Designing a nanobody against an Alcaligenaceae thioesterase

Target, a thioesterase from Alcaligenaceae: MQPSHQNSSINAAEKSGGAPQRNDYTFFERITLRYADNDANGHVNNAHYYSFFDTGVEGYLRQHNLREPLSANVRTLVVASSCRYYSEVSFPGNIDIAVRVARIGNSSIHYDIAIFRDDDSAQAAAQGTFTIVCASKETGRPVPVPQAFRDHLQQENQE

Starting nanobody, numbered sequentially along the chain: QVQLQESGGGLVQPGGSLRLSCAASGRLLPINFMSWFRQAPGKEREFVAVAVSGGGTTFYADSVQGRFTVSRDDAKNTVYLQMNSLKPEDTAVYYCAIIQVLDGEIKEEYWGQGTQVTVSS

Co-folded model of the target and the binder:
Amino acid sequence: MQPSHQNSSINAAEKSGGAPQRNDYTFFERITLRYADNDANGHVNNAHYYSFFDTGVEGYLRQHNLREPLSANVRTLVVASSCRYYSEVSFPGNIDIAVRVARIGNSSIHYDIAIFRDDDSAQAAAQGTFTIVCASKETGRPVPVPQAFRDHLQQENQE
Amino acid sequence: QVQLQESGGGLVQPGGSLRLSCAASGRLLPINFMSWFRQAPGKEREFVAVAVSGGGTTFYADSVQGRFTVSRDDAKNTVYLQMNSLKPEDTAVYYCAIIQVLDGEIKEEYWGQGTQVTVSS
Repeated sequence: MQPSHQNSSINAAEKSGGAPQRNDYTFFERITLRYADNDANGHVNNAHYYSFFDTGVEGYLRQHNLREPLSANVRTLVVASSCRYYSEVSFPGNIDIAVRVARIGNSSIHYDIAIFRDDDSAQAAAQGTFTIVCASKETGRPVPVPQAFRDHLQQENQE
Repeated sequence: QVQLQESGGGLVQPGGSLRLSCAASGRLLPINFMSWFRQAPGKEREFVAVAVSGGGTTFYADSVQGRFTVSRDDAKNTVYLQMNSLKPEDTAVYYCAIIQVLDGEIKEEYWGQGTQVTVSS
């Protein structure tokens, strides 16, 4: 086993030099595209990808019982986001929103999110990042990521 | 080094409005919190509102929610506090603060000198 001082948080596309693969992820949230998701060019509007990312992250939190620890005395604030497009996504059809935690800082959570079409391709159509900072509801200041979240990631890494 | 210049305080009648400004000179990290705090006589300083870098994430203390709006102009490194429906209990010295964040850690914290807001008939 090769230990890595690079945490497992390195973006899958950067590691491979191309689009992330479906096998790089274990959590998926499926959604059905709507006619209104397409823009005038017949493809999903770029703004909807961030909505897909929000949906995927919420699904990840709920599946792992992490929503409540992140809601208690803490606000989670998106402070940075990005999206890279590899191929187009269009109504009609389904997509899978893949989510993993790429890295945790003291007060930050860095998500790696990918969009897969429901077809034979193993390559992502898009990949994005969300950087979240945890802040105190009472002071408005950054605070450490709740321990329950860190504990969850330790359990995931013990496979 | 970051320096903060606050302005916009004053005397206003209940129900009135004021707009505070706080301009930062110097270089800010990409991730920063531009915040407002206040301190009434004989009380501890309390959080009012924060505007986080990166396009519009804000949140407020319960006591001002719905009445105050915080905003920022990143091109000018300036944070604003629009205070509407002012009440006598809003009377305080208002402080601007900027908290700079790197990799989820607070790296630097700067405070202004404060501006007086007085709400009375």

All structures and effects described here were computed, and none was confirmed by experiment.

1. The first candidate carried T57→V in the binder's CDR2 and I99→D in CDR3, and the pair was predicted to be damaging. V57 lay against target L77 as threonine had. I99 had packed on target R141 and P142, while D99 kept the P142 contact and formed a salt bridge with R141. Binder E109 already paired with that arginine, so a second carboxylate may have added little, though neither edit was tested alone. The starting design remained the parent sequence.

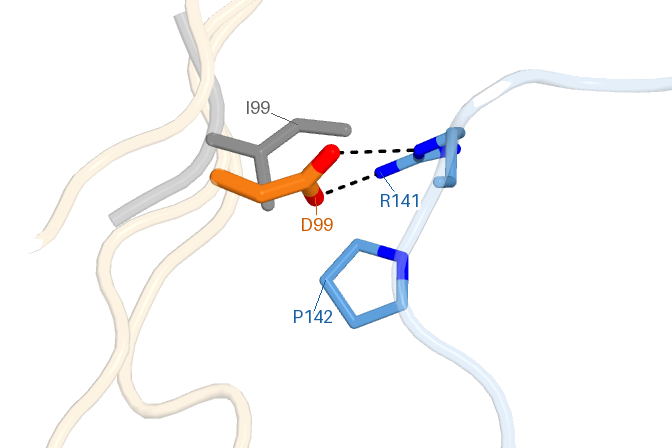
Binder edit I99→D beside target R141 and P142, with the old side chain gray, the new one orange and target residues blue. Only one of the repeated predictions is pictured each time, with dashes for its possible hydrogen bonds; the description keeps to bonds found in a majority of the models.

2. With V101→L in CDR3, the modelled interaction got stronger. Valine had only grazed target P142, and the longer leucine also brushed V133. Nearby, binder G104 lost its hydrogen bonds to target S107, while binder E105 gained bonds to the backbone of target S107 and S108 and a contact with G105. Since leucine itself touched so lightly, the benefit may have come from this resettling of the loop. The candidate became the parent sequence.

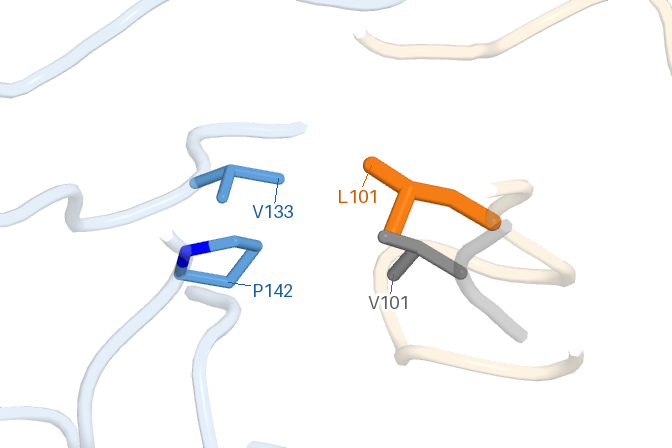
Binder edit V101→L with target V133 and P142.

3. L102→E, also in CDR3, was predicted to be tolerated, leaving the interaction about the same. Neither leucine nor glutamate made lasting contact with the target, which probably explains why a new charge mattered so little. The edit was not kept.

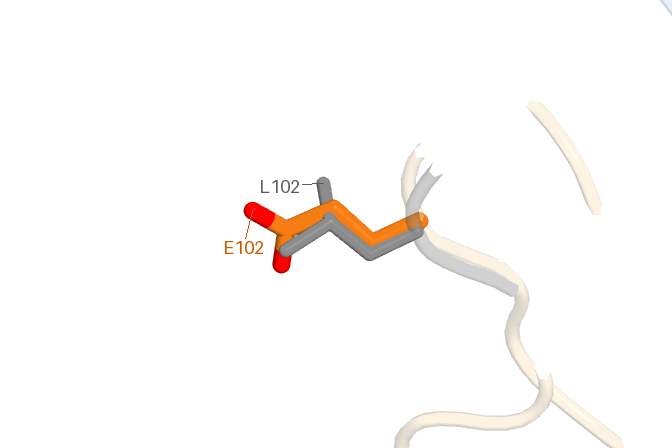
Binder edit L102→E, with no target residue near enough to draw.

4. The modelled interaction got weaker with F59→Q in CDR2. The phenylalanine ring had spanned target R75, L77 and G140, but glutamine reached only R75. Binder E105 also lost its bond to the backbone of target S108. A polar amide was probably a poor cover for the hydrophobic surface around L77, and the parent sequence kept F59.

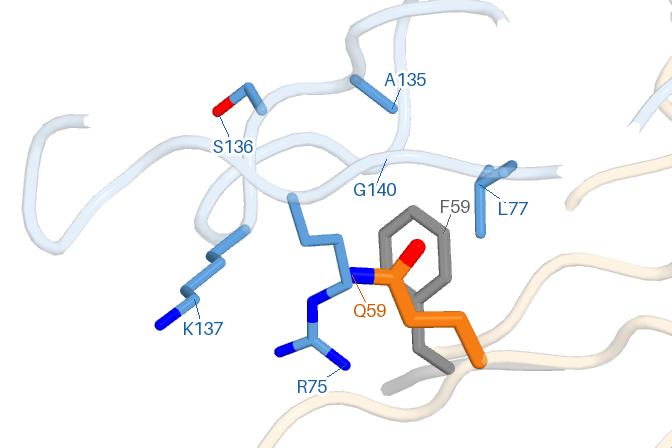
Binder edit F59→Q among target R75, L77, A135 and G140.

5. F59→N, at the same position, was predicted to be severely damaging. Asparagine touched target R75 and hydrogen-bonded to it, but gave up L77 and G140, and the bond from binder E105 to the target S108 backbone was again lost. New packing by binder F33 on target V133 and binder V52 on target L77 did not compensate. A hydrogen bond, which must compete with water, was apparently no substitute for nonpolar contact here. The edit was dropped.

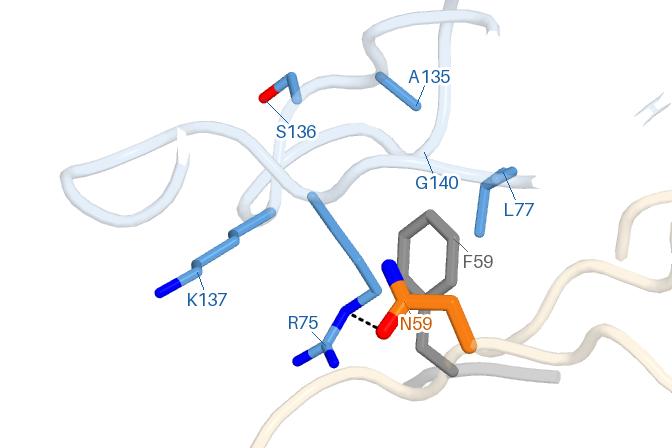
Binder edit F59→N among target R75, L77, A135 and G140.

6. Together, F33→L in CDR1 and I106→M in CDR3 were predicted to be advantageous. F33 had rested on target L77, A135 and P142, and leucine retained L77 and P142. I106 had packed on target P142, whereas methionine only skimmed it and R141. The gains lay elsewhere: binder V52 settled on target L77 and V79, and binder L101 on V79. A smaller residue at 33 may have let its neighbours approach the target strand, but the credit could not be divided between the edits. Both entered the parent sequence.

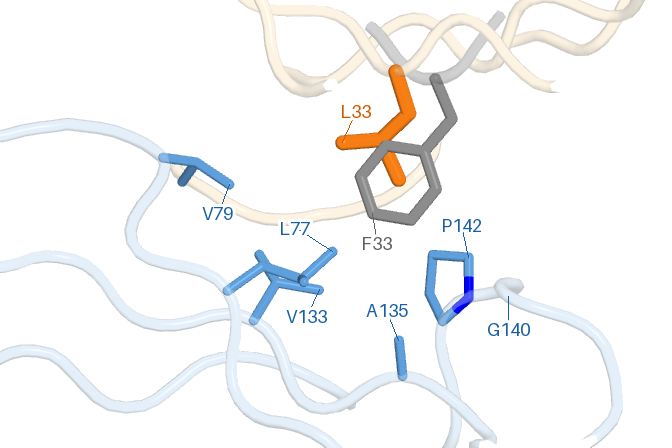
Binder edit F33→L with target L77, V79, A135 and P142.

7. The candidate with T57→S in CDR2 and Q100→N in CDR3 left the modelled interaction essentially unchanged. Like threonine, serine packed on target L77 and hydrogen-bonded to the backbone of V78, suggesting that the methyl group was dispensable. Binder position 100 had no persistent target contact with either residue. Binder I99 slipped off target P142 at no evident cost. Neither edit was retained.

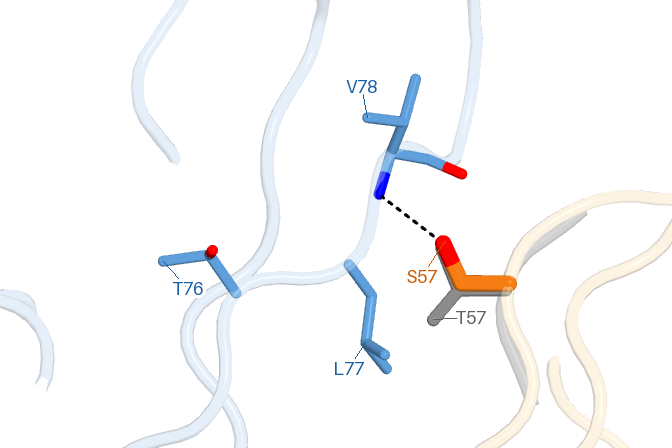
Binder edit T57→S beside target T76, L77 and V78.

8. Two CDR3 edits, D103→Y and E105→T, made the modelled interaction much weaker. Binder D103 had formed a salt bridge with target R103, whereas the uncharged tyrosine only brushed R103 and S108. Binder E105 had packed on target G105 and N106 and hydrogen-bonded to the N106–S108 backbone and to the S108 side chain. The shorter threonine barely reached N106, and binder L101 also left target V79. Carboxylates suit both an arginine and a loop offering backbone NH groups, so either loss could have mattered. The parent sequence kept both acids.

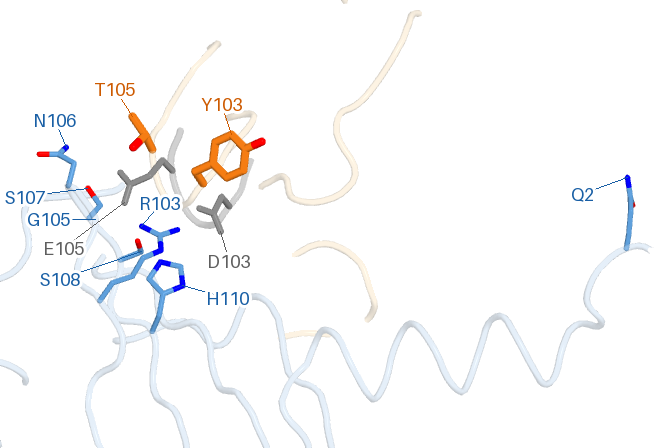
Binder edits D103→Y and E105→T near target R103 and G105–S108.

9. I31→A in CDR1 with F59→V in CDR2 was predicted to be tolerated, with little net change. I31 had packed on target V79, which alanine scarcely touched. F59 had covered target R75, L77, A135 and G140, while valine held only R75. The contacts did not explain why such losses cost so little. Set beside the amides tried on an earlier parent sequence, the result suggested that nonpolar character at 59 mattered more than the ring itself. The edits were not carried forward.

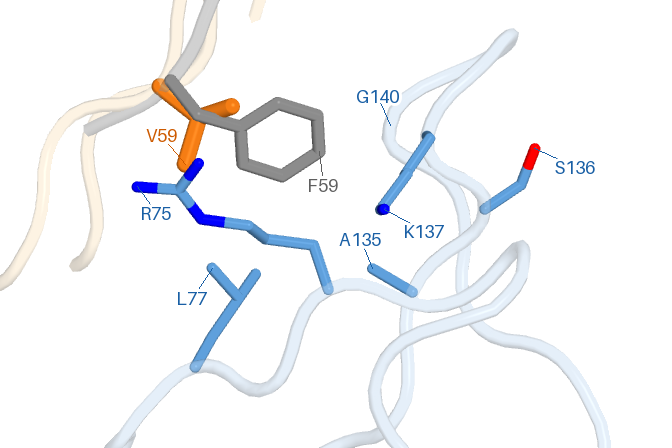
Binder edit F59→V with target R75, L77, A135 and G140.

10. Combining T57→Q in CDR2 with L101→F in CDR3 was predicted to be damaging. Glutamine preserved threonine's packing on target L77 and its bond to the V78 backbone. At binder position 101, the ring lay on target V133 and P142, whereas leucine had lain on V79. Binder D103 exchanged its salt bridge with target R103 for a backbone hydrogen bond, and binder G104 gained one to target S108, but binder E105 lost its bonds to the target S107 and S108 backbone. The bulkier ring may have disturbed CDR3, though its effect was not isolated. The parent sequence stayed as it was.

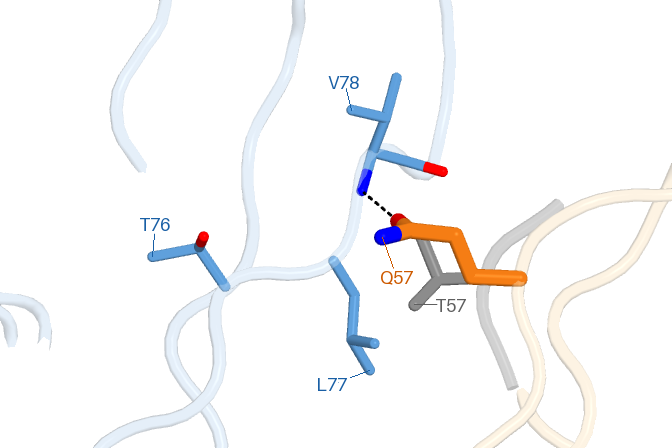
Binder edit T57→Q beside target T76, L77 and V78.

11. The modelled interaction held about level with T57→S in CDR2 and E109→G in CDR3. Serine again reproduced threonine's contacts with target L77 and V78. Glycine abolished the salt bridge from binder E109 to target R141 and made no steady contact of its own. That ion pair therefore seemed to contribute little, as is common for salt bridges exposed to water. Neither edit was adopted.

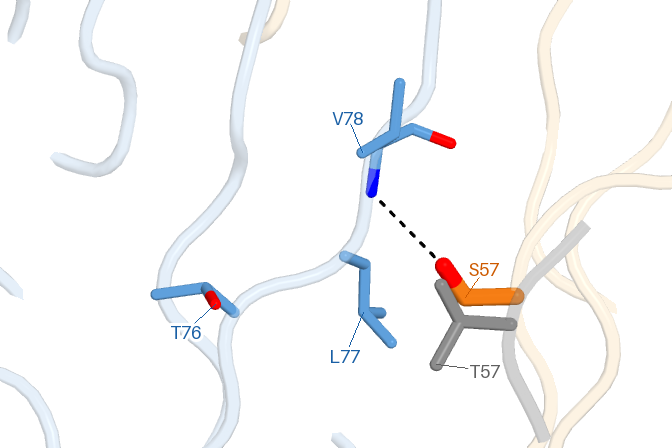
Binder edit T57→S with target T76, L77 and V78.

12. L102→P and D103→P, adjacent in CDR3, were predicted to be highly damaging. Binder position 102 stayed clear of the target, and P103 lost the salt bridge to target R103 without finding another partner. Binder L101 moved from target V79 to V133, binder L33 left target L77, and F47 in the binder's framework left target E138. Proline restricts the backbone, so two in a row may have reshaped the loop as well as removing its charge at 103. The candidate was discarded.

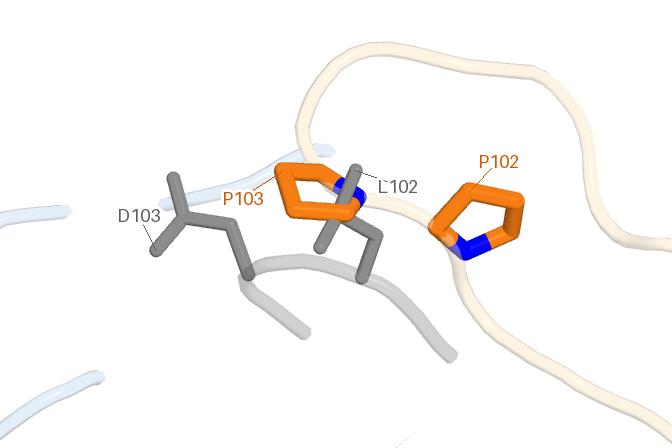
Binder edits L102→P and D103→P, with the old binder laid onto the new pose and no target residue close enough to draw.

13. With L33→W in CDR1 and G104→F in CDR3, the modelled interaction got weaker. Tryptophan added target V133, A135, G140 and R141 to leucine's L77 and P142. Binder G104 had only skimmed target S108, T131 and V133, while phenylalanine packed on V79, A80, H110 and T131. However, binder I31, F47 and F59 lost their respective contacts with target V79, E138 and L77. The large rings may have propped the surfaces apart, gaining contacts at their neighbours' expense. Neither was kept.

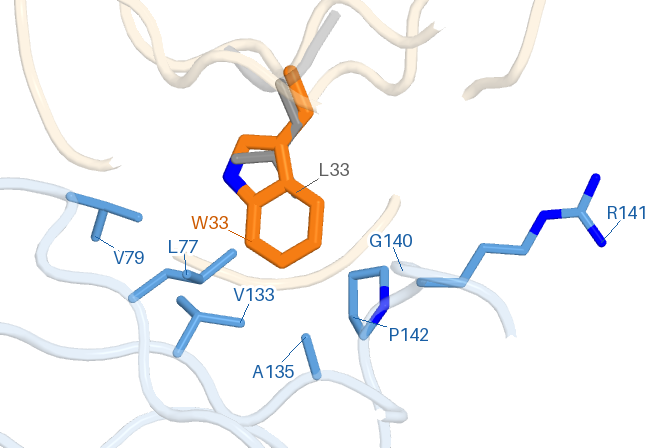
Binder edit L33→W among target L77, V133, A135 and G140–P142.

14. The CDR1 pair I31→V and L33→D was predicted to be very damaging. In the parent sequence, I31 had packed on target V79 and L33 on target L77 and P142. The candidate could not be placed reliably on the target, so its contacts were unknown. Since even alanine at 31 had been tolerated in candidate 9, the likelier cause was a carboxylate facing a hydrophobic patch. The parent sequence was retained.

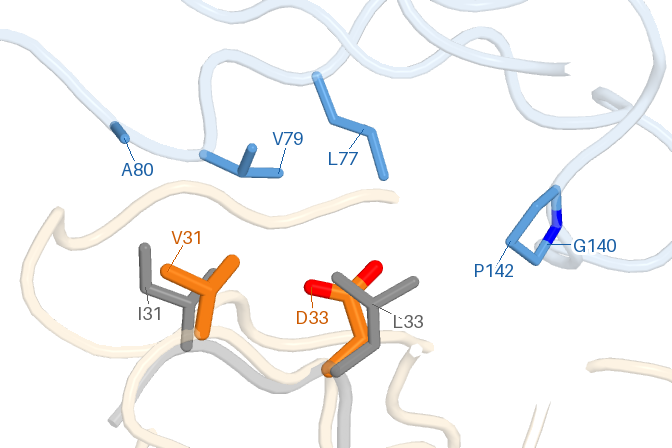
Binder edits I31→V and L33→D laid onto the earlier design's pose, near target L77, V79 and P142.

15. The modelled interaction got far weaker with L101→A and G104→R in CDR3. L101 had packed on target V79, and G104 had sat lightly against target S108, T131 and V133. No trustworthy pose emerged for this candidate. Alanine removed hydrophobic surface, while arginine put a long, charged side chain where there had been none, and either could have unseated the loop. Both edits were set aside.

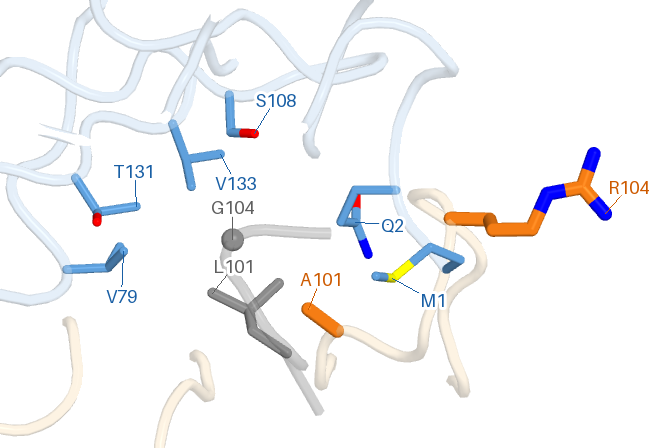
Binder edits L101→A and G104→R laid onto the earlier design's pose, near target V79, S108, T131 and V133.

16. F59→V in CDR2 with D103→I in CDR3 was predicted to be strongly damaging. Valine kept target R75 and L77 but not A135 or G140. Isoleucine could not form aspartate's salt bridge and merely grazed target R103, S108 and H110. The binder shifted on the target, and its F47 lost target E138. Because F59→V had been tolerated in candidate 9, the missing acid at 103 was the more probable cause. The parent sequence did not change.

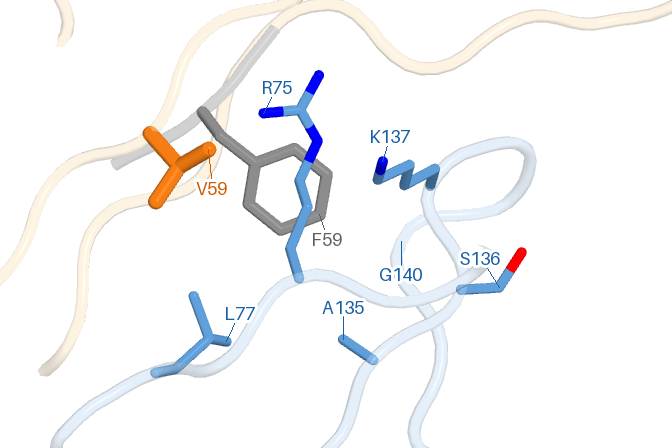
Binder edit F59→V among target R75, L77, A135 and G140.

17. L33→F in CDR1 with G104→D in CDR3 weakened the modelled interaction. Phenylalanine added target V133 to leucine's L77 and P142. Where glycine had hardly touched the target, aspartate packed on G105 and S108 and hydrogen-bonded to the N106–S108 backbone and the S108 side chain, much as binder E105 had. Meanwhile, E105 lost target G105, binder D103 lost its salt bridge to target R103, and binder L101 moved from target V79 to V133 and P142. The new acid may have competed with the existing ones, although undoing F33→L could also have contributed. The edits were not kept.

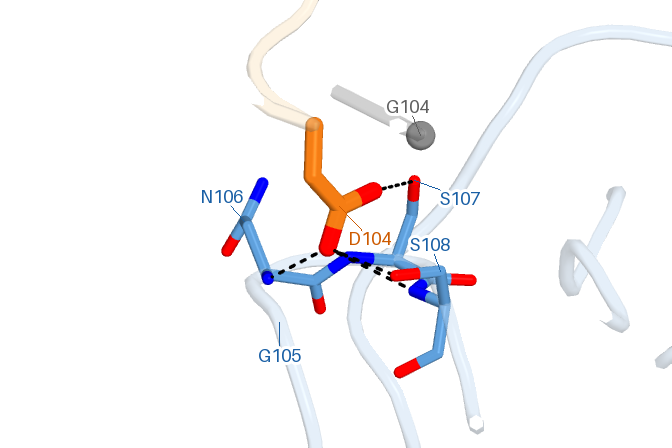
Binder edit G104→D beside target G105–S108, with the old binder laid onto the new pose.

The best design overall was candidate 6, carrying F33→L, V101→L and I106→M. Its modelled interaction was far stronger than that of the starting nanobody, and its interface was predicted with confidence.

Final sequence: QVQLQESGGGLVQPGGSLRLSCAASGRLLPINLMSWFRQAPGKEREFVAVAVSGGGTTFYADSVQGRFTVSRDDAKNTVYLQMNSLKPEDTAVYYCAIIQLLDGEMKEEYWGQGTQVTVSS

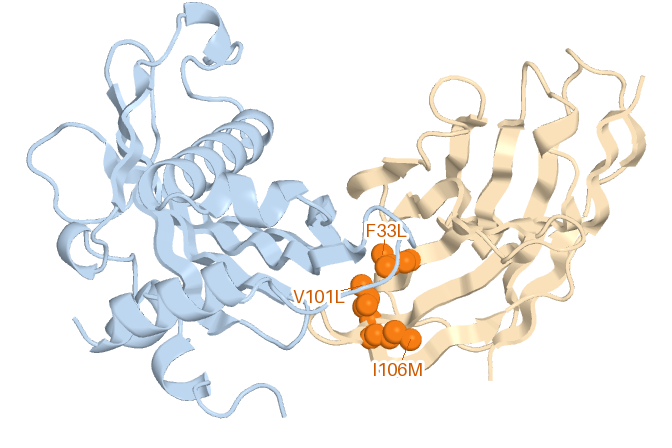
The final complex, with the target pale blue, the binder pale orange and the side chains that differ from the start as orange spheres.

The predictions favored a binder that covered target L77, V79 and P142 with medium-sized hydrophobic side chains, notably L33 and L101, supported by V52 and I99. Binder position 59 preferred a nonpolar residue facing target R75 and L77, and framework F47 rested on target E138–G140. A small hydroxyl residue, threonine or serine, served at binder position 57 beside the target V78 backbone. In CDR3, the favored arrangement was D103 paired with target R103, glycine at 104, and E105 bonded to target N106–S108. Binder positions 31, 100, 102 and 109 appeared more forgiving.

The predictions argued most directly against amides at binder position 59. Evidence from paired edits also counted against a charge at 33, large rings at 33 or 101, alanine at 101, prolines at 102 and 103, any tested replacement of G104, and loss of the CDR3 acids at 103 and 105. Extra contacts were repeatedly disfavored when they came at the expense of the existing hydrophobic packing or the salt bridge to target R103.